A valine on a target helix lay at the heart of this site, touched by all three CDR loops of the starting nanobody. The target was the predicted NADH:ubiquinone oxidoreductase subunit RnfG of Fusobacterium necrogenes, possibly a single domain of it. All structures and binding outcomes were computed, and none was measured.

Target sequence: MKKILFMMAVLSVVAISAEVKEGVGKGYKGDIKLGVEVEGDKIVDIKVLECKESANIGGKALPKLIEQALVKQSADIDNVAGASRTSKGFKEALNNALGK

Starting nanobody: QVQLQESGGGLVQAGGSLRLSCTASGRTSSILHMGWFRQAPGKEREFVATVSISSGSTDYADSVKGRFTISRDNAKNTVYLQMNSLKPEDTAVYYCAALVRLRGNPLELRRYWGQGTQVTVSS

The two are predicted to dock like this:
Amino acid sequence: MKKILFMMAVLSVVAISAEVKEGVGKGYKGDIKLGVEVEGDKIVDIKVLECKESANIGGKALPKLIEQALVKQSADIDNVAGASRTSKGFKEALNNALGK
Amino acid sequence: QVQLQESGGGLVQAGGSLRLSCTASGRTSSILHMGWFRQAPGKEREFVATVSISSGSTDYADSVKGRFTISRDNAKNTVYLQMNSLKPEDTAVYYCAALVRLRGNPLELRRYWGQGTQVTVSS
């Protein structure tokens, strides 16, 4: 009992609830849907849940956009050259997920 | 899995300097970026600086450009934030952050955070 209560109290103080927030933006060929895992206000992961972009453009642009967003913790990132509409859709989806 | 430990925080007078350190441990070979964020009481956490582990390329928030320098010691898995010309507005908890590529899928990136170190700049 005491051991379990202590562990639960420690987990309550240190534990940060992870939430996955979804957002959608309009890319070049269609919608881009993101799942954004957050712990409080910290973005810890960004996954593509749905993408109608081509593999040549979307498949190459999205990893670079995700990397930048995770580095900067925001949608205030550079467009990927040659993929400006995909980049815009990604930023829209990320802001939508974050409630911005 | 990556663990981050910040050090070097403290109290300093305005105009002074301070150097923060962040040492990474665990699966450090997969770290792509390391950097710093800060959060003042009642404010949102803001980006401060980042360095790419492979290229050494750096980026800074406008509010710290010319005053702060990020650097990395690859042998020690450590990044430093040299903070010069400190202002009371720089008072915050400073968090180290690492971006790690998880094995397998190239889209699997994960952000890791340290616990933070307090920097207080008195006027």

Numbering runs sequentially along each chain and follows no antibody scheme. The valine, target V71, met binder H33 (CDR1), T50 (CDR2) and R111 (CDR3). CDR3 also covered target P63, E67 and L70, while the framework lay against target D41, K42, K72 and Q73.

## Candidate 1

D59→K with L109→F was predicted to bind far worse than the starting design, the first reference. In CDR2, D59 had formed a salt bridge with target K72, and in CDR3, L109 had rested against target E67 and L70. The variant could not be placed reliably. Repulsion between lysines or crowding by the ring might explain this.

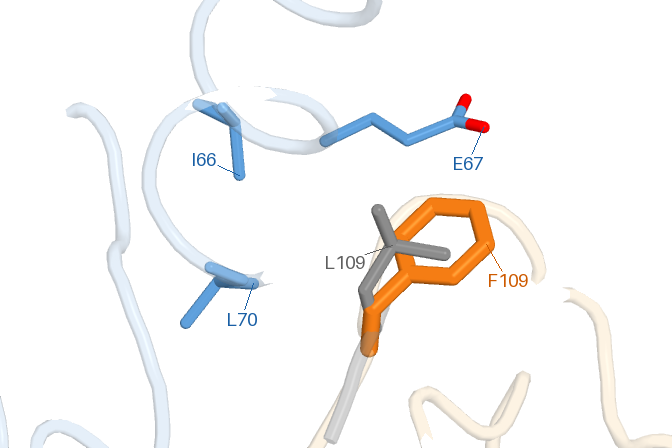
L109→F overlaid on the earlier pose near target E67 and L70, with the old side chain gray, the new one orange and target residues blue. The close-ups each come from a single predicted structure, whose polar contacts are dashed; the text counts only contacts that most of the models share.

## Candidate 2

With G104→D and L107→Y in CDR3, binding was expected to increase. L107 had reached only target P63, whereas tyrosine also met target V48, L62 and I66 and hydrogen-bonded to the G59 backbone. Binder P106 gained contact with target P63. The ring plausibly suited this hydrophobic patch, but its effect was not separated from that of D104, which, like the glycine, made no steady contact. Both changes entered the reference.

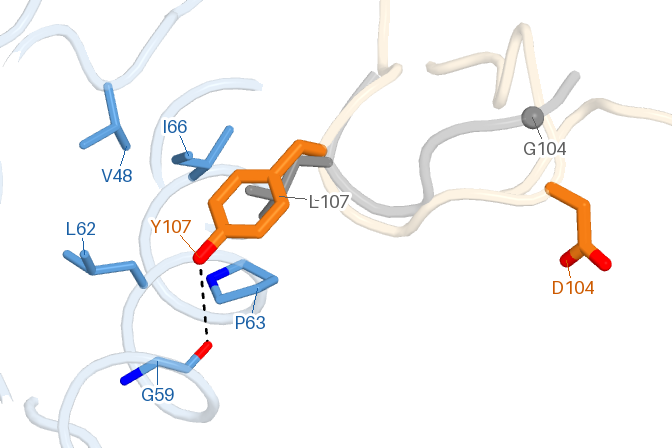
L107→Y and G104→D with target V48, G59, L62, P63 and I66.

## Candidate 3

E108→K in CDR3 was compared with the reference, and its predicted binding was worse. Glutamate had grazed target K47, while lysine found no stable partner, and binder Y107 lost target V48. Like charges may have nudged the loop away.

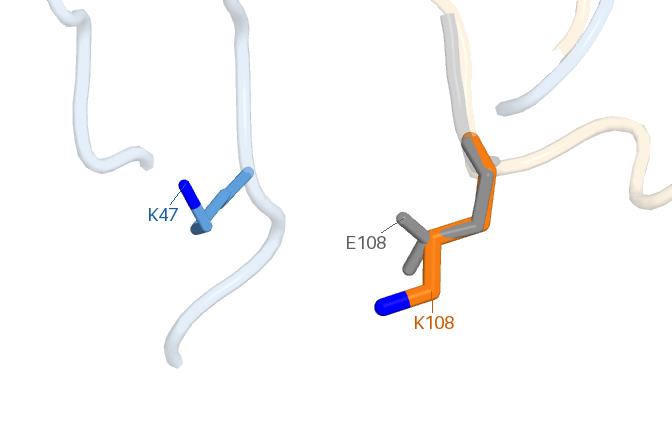
E108→K beside target K47.

## Candidate 4

The model suggested that R110→E in CDR3 left affinity far lower. Arginine had formed a salt bridge with target E37, and no dependable complex emerged after the change. Charge reversal probably turned an attraction into a repulsion.

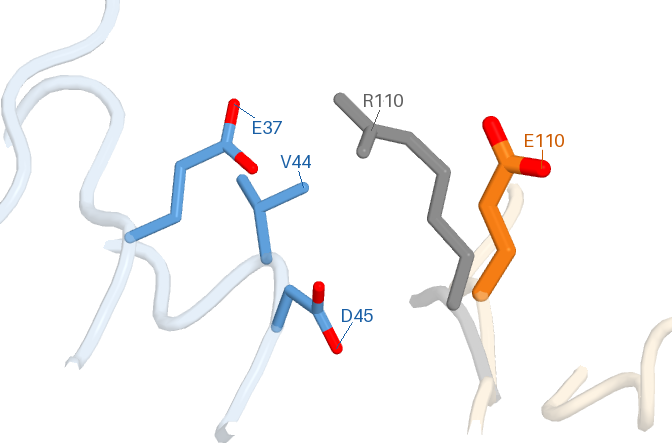
R110→E with target E37, V44 and D45.

## Candidate 5

The predicted consequence of L109→P with R111→N was weaker binding. Proline kept target L70 but lost E67. Asparagine retained backbone pairing with target V44 and hydrogen-bonded to the backbones of I43 and L70 instead of L70 and V71. It gave up arginine's packing against target V44, L70 and V71. Binder P106 and Y107 also lost contacts, which new ones from E108 and R110 apparently did not offset.

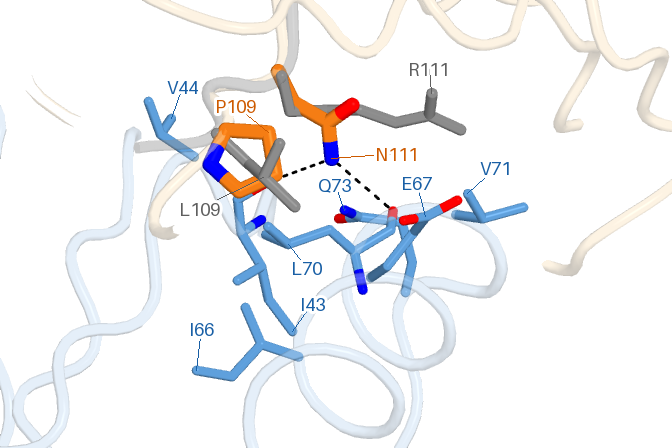
R111→N and L109→P with target I43, V44, E67, L70 and V71.

## Candidate 6

Against the reference, L99→F with Y107→F gave far worse computed binding. In CDR3, L99 had lain against target E67 and L70, while Y107 had covered the patch around target P63. The variant's placement was uncertain, and this pair alone could not show which change was responsible.

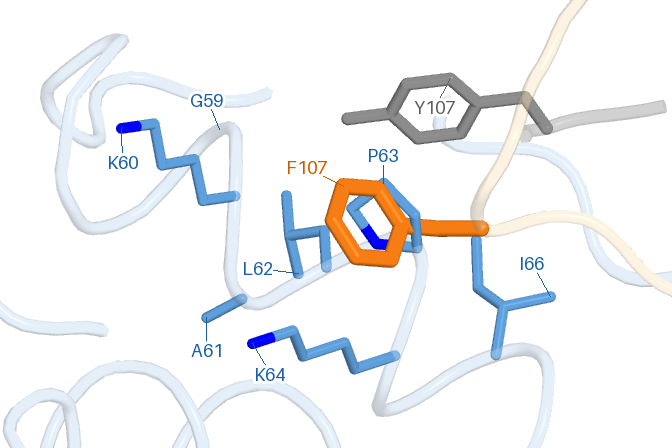
Y107→F overlaid on the earlier pose near target G59, L62, P63 and I66.

## Candidate 7

Once L32→V and R110→W were introduced, binding was expected to fall sharply. L32 in CDR1 had only brushed target E67, whereas R110 had paired with target E37. No reliable arrangement was found. Loss of the charge pair was a plausible cause, although the valine may have contributed.

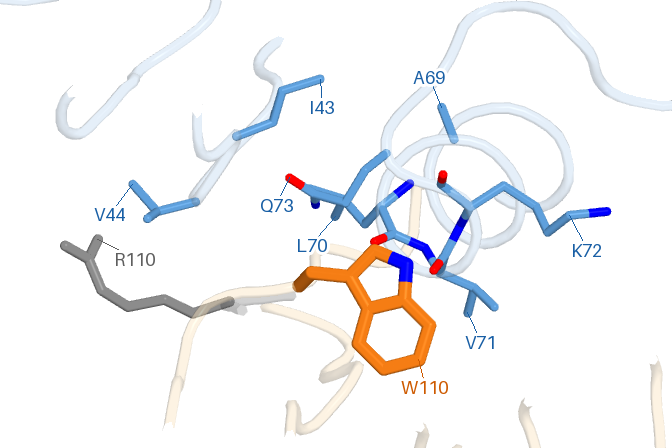
R110→W overlaid on the earlier pose near target V44, L70 and V71.

## Candidate 8

T50→Q was assessed against the reference, and its modelled binding was far worse. Threonine had sat against target V71, and the variant had no well-defined binding position. The longer, polar glutamine may not have fitted beside the valine.

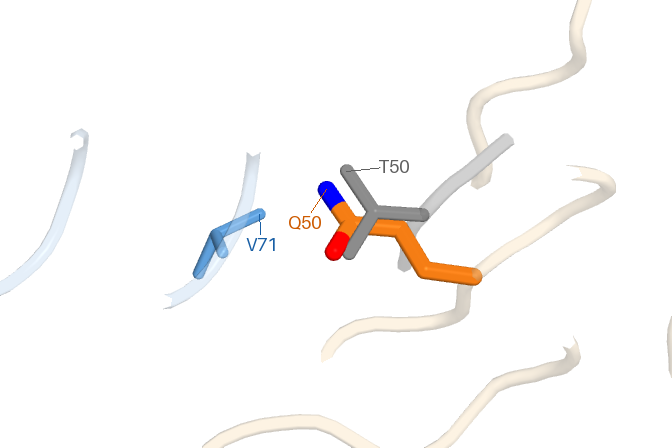
T50→Q beside target V71.

## Candidate 9

The model indicated much lower affinity for L99→I. Leucine had contacted target E67 and L70, and its isomer yielded no trustworthy complex. Because the two share size and hydrophobicity, the result suggested that branching next to the backbone disturbed the fit or the loop's shape.

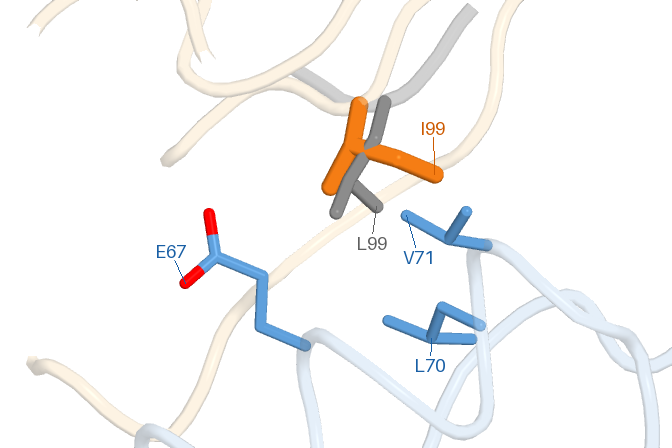
L99→I with target E67, L70 and V71.

## Candidate 10

For T50→S, the predicted effect on binding was a loss. Serine only skimmed target V71, although binder R110 gained contact with target V44. Threonine's methyl group probably supplied useful nonpolar contact with V71.

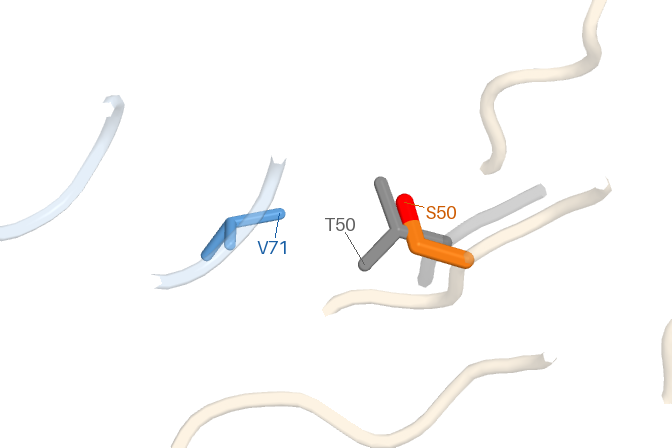
T50→S beside target V71.

## Candidate 11

E108→F with L109→S was computed to bind far worse than the reference. E108 had lightly touched target K47, and L109 had covered target E67 and L70. The new contacts could not be established. Serine would offer little hydrophobic surface and phenylalanine would remove a charge, so either might have been costly.

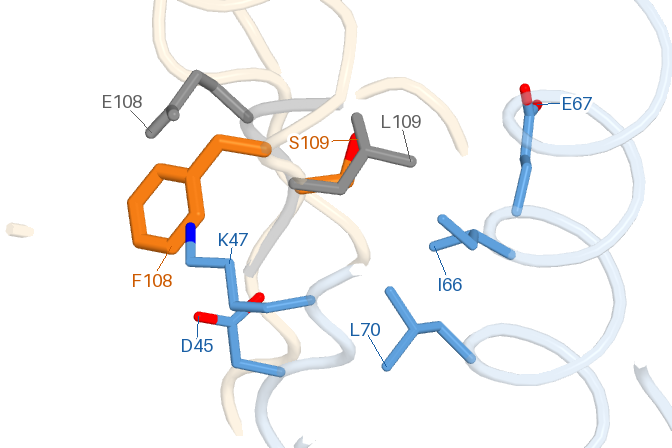
L109→S and E108→F overlaid on the earlier pose near target K47, E67 and L70.

## Candidate 12

With L99→F and R110→K, binding was expected to drop steeply. L99 had met target E67 and L70, and R110 had bridged to target E37, but the variant could not be positioned with confidence. Both candidates carrying F99 fared badly, hinting at crowding, though the shorter lysine may also have substituted poorly for arginine despite its charge.

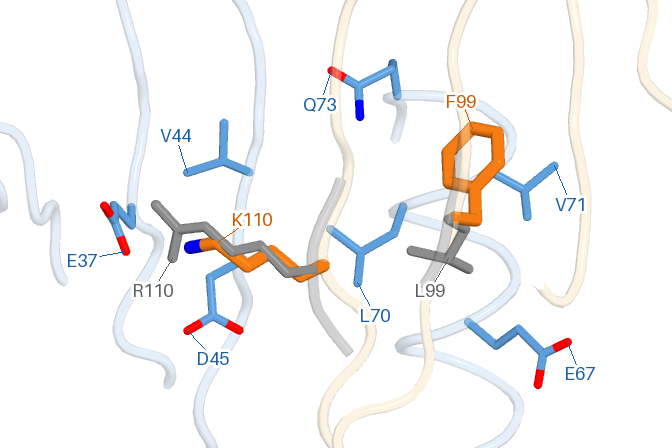
L99→F and R110→K overlaid on the earlier pose near target E37, E67 and L70.

## Candidate 13

T50→P with R110→Y was weighed against the reference, and predicted binding was far worse. Proline still touched target V71. Tyrosine lay against target V44 and D45 in place of the E37 salt bridge, and binder F47 lost target K72. The missing charge or a proline-distorted strand could each have contributed.

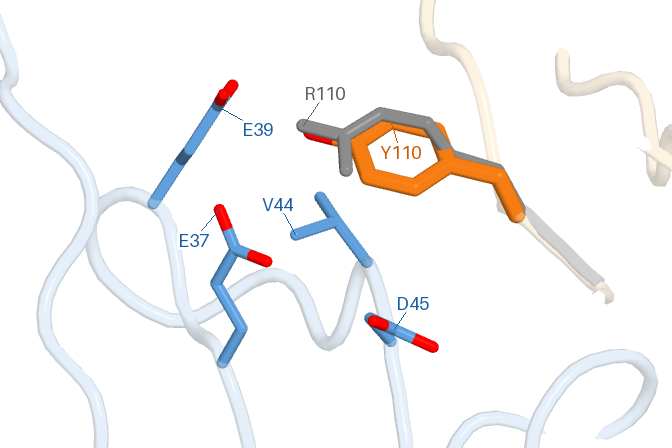
R110→Y with target E37, E39, V44 and D45.

## Candidate 14

The model suggested that Y107→F alone raised affinity, and it became the reference. The ring kept target V48, L62, P63 and I66 while losing the hydrogen bond to G59, and binder R110 gained a salt bridge with target E39. The hydroxyl thus appeared dispensable, which pointed to L99→F as the likelier problem in candidate 6.

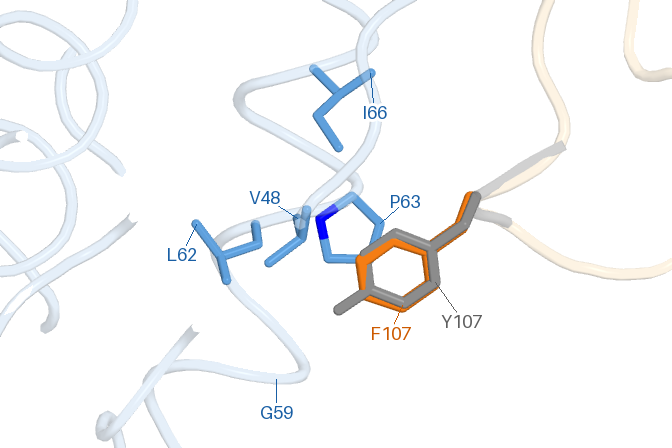
Y107→F with target V48, G59, L62, P63 and I66.

## Candidate 15

The computed consequence of the reversion D104→G was a large loss of binding. Neither residue held a steady target contact, so direct contacts did not explain it, although binder R110 lost its bridge to target E39. Aspartate may have supported a loop shape that flexible glycine did not.

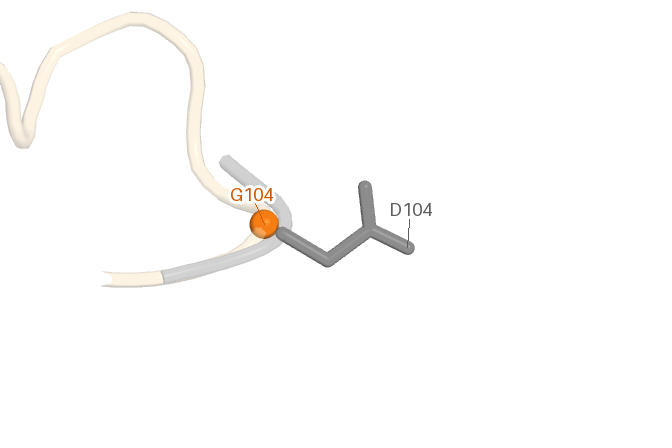
D104→G, with no target residue near enough to be drawn.

## Candidate 16

R111→F was predicted to bind far better than the reference and replaced it. Phenylalanine preserved backbone pairing with target V44 and packing against V44, L70 and V71, and it added Q73. Binder Y95 newly met target K42, and binder L99 reached target V71. Arginine's hydrogen bonds to the target L70 and V71 backbones disappeared, as did the bridge from binder R110 to target E39. An aromatic fit in this largely nonpolar spot apparently outweighed those losses.

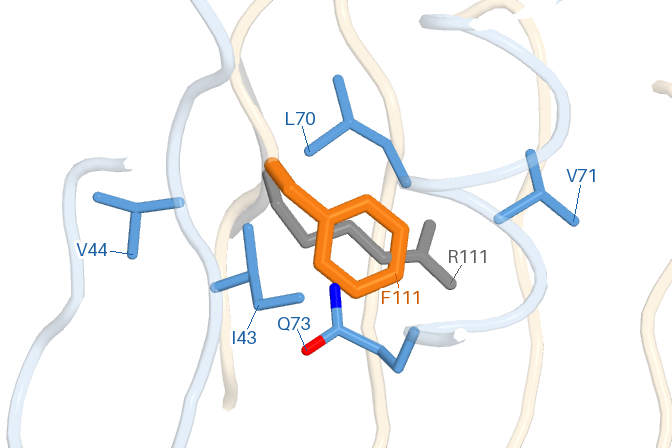
R111→F with target I43, V44, L70, V71 and Q73.

## Candidate 17

After F107→I and L109→G, binding was expected to decrease greatly. F107 had covered target V48, L62, P63 and I66, and L109 had met target E67 and L70. No convincing complex was obtained. Both changes reduced nonpolar surface, and glycine may also have loosened the loop.

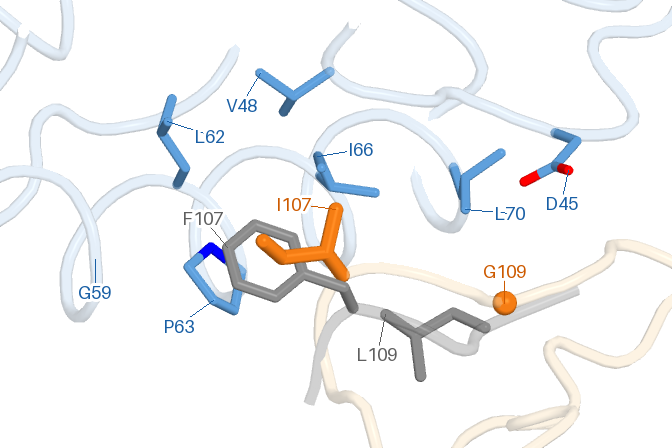
F107→I and L109→G with target V48, L62, P63, I66 and L70.

## Final design and site preferences

Candidate 16 was the best overall, carrying G104→D, L107→F and R111→F. It was predicted to bind far better than the start, with a confidently modelled interface.

Final sequence: QVQLQESGGGLVQAGGSLRLSCTASGRTSSILHMGWFRQAPGKEREFVATVSISSGSTDYADSVKGRFTISRDNAKNTVYLQMNSLKPEDTAVYYCAALVRLRDNPFELRFYWGQGTQVTVSS

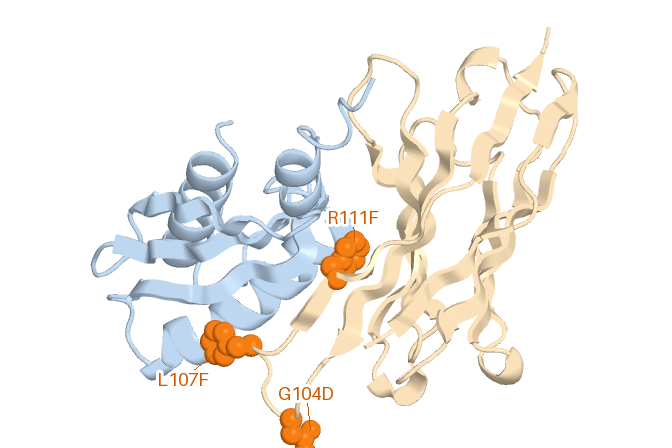
The final complex, with the target pale blue, the binder pale orange and side chains that differ from the start as orange spheres.

The predictions favored a largely hydrophobic CDR3 face: phenylalanine at binder 107 against target V48, L62, P63 and I66, and another at binder 111 against target V44, L70, V71 and Q73. Leucines at binder 99 and 109 suited the helix between these patches, and the compact T50 suited target V71. Among the binder's charges, they favored R110 opposite target E37, glutamate over lysine at 108, and D104 despite its lack of steady contact. Binder H33, the framework contacts and the bridge from D59 to target K72 persisted but were never tested individually.

The predictions argued against reversing the charge at binder 108 or 110, lengthening or trimming T50, isoleucine at 99 and glycine at 104. Phenylalanine at 99, other replacements of R110 and every replacement tried for L109 also fared poorly, though only paired changes supported those cautions.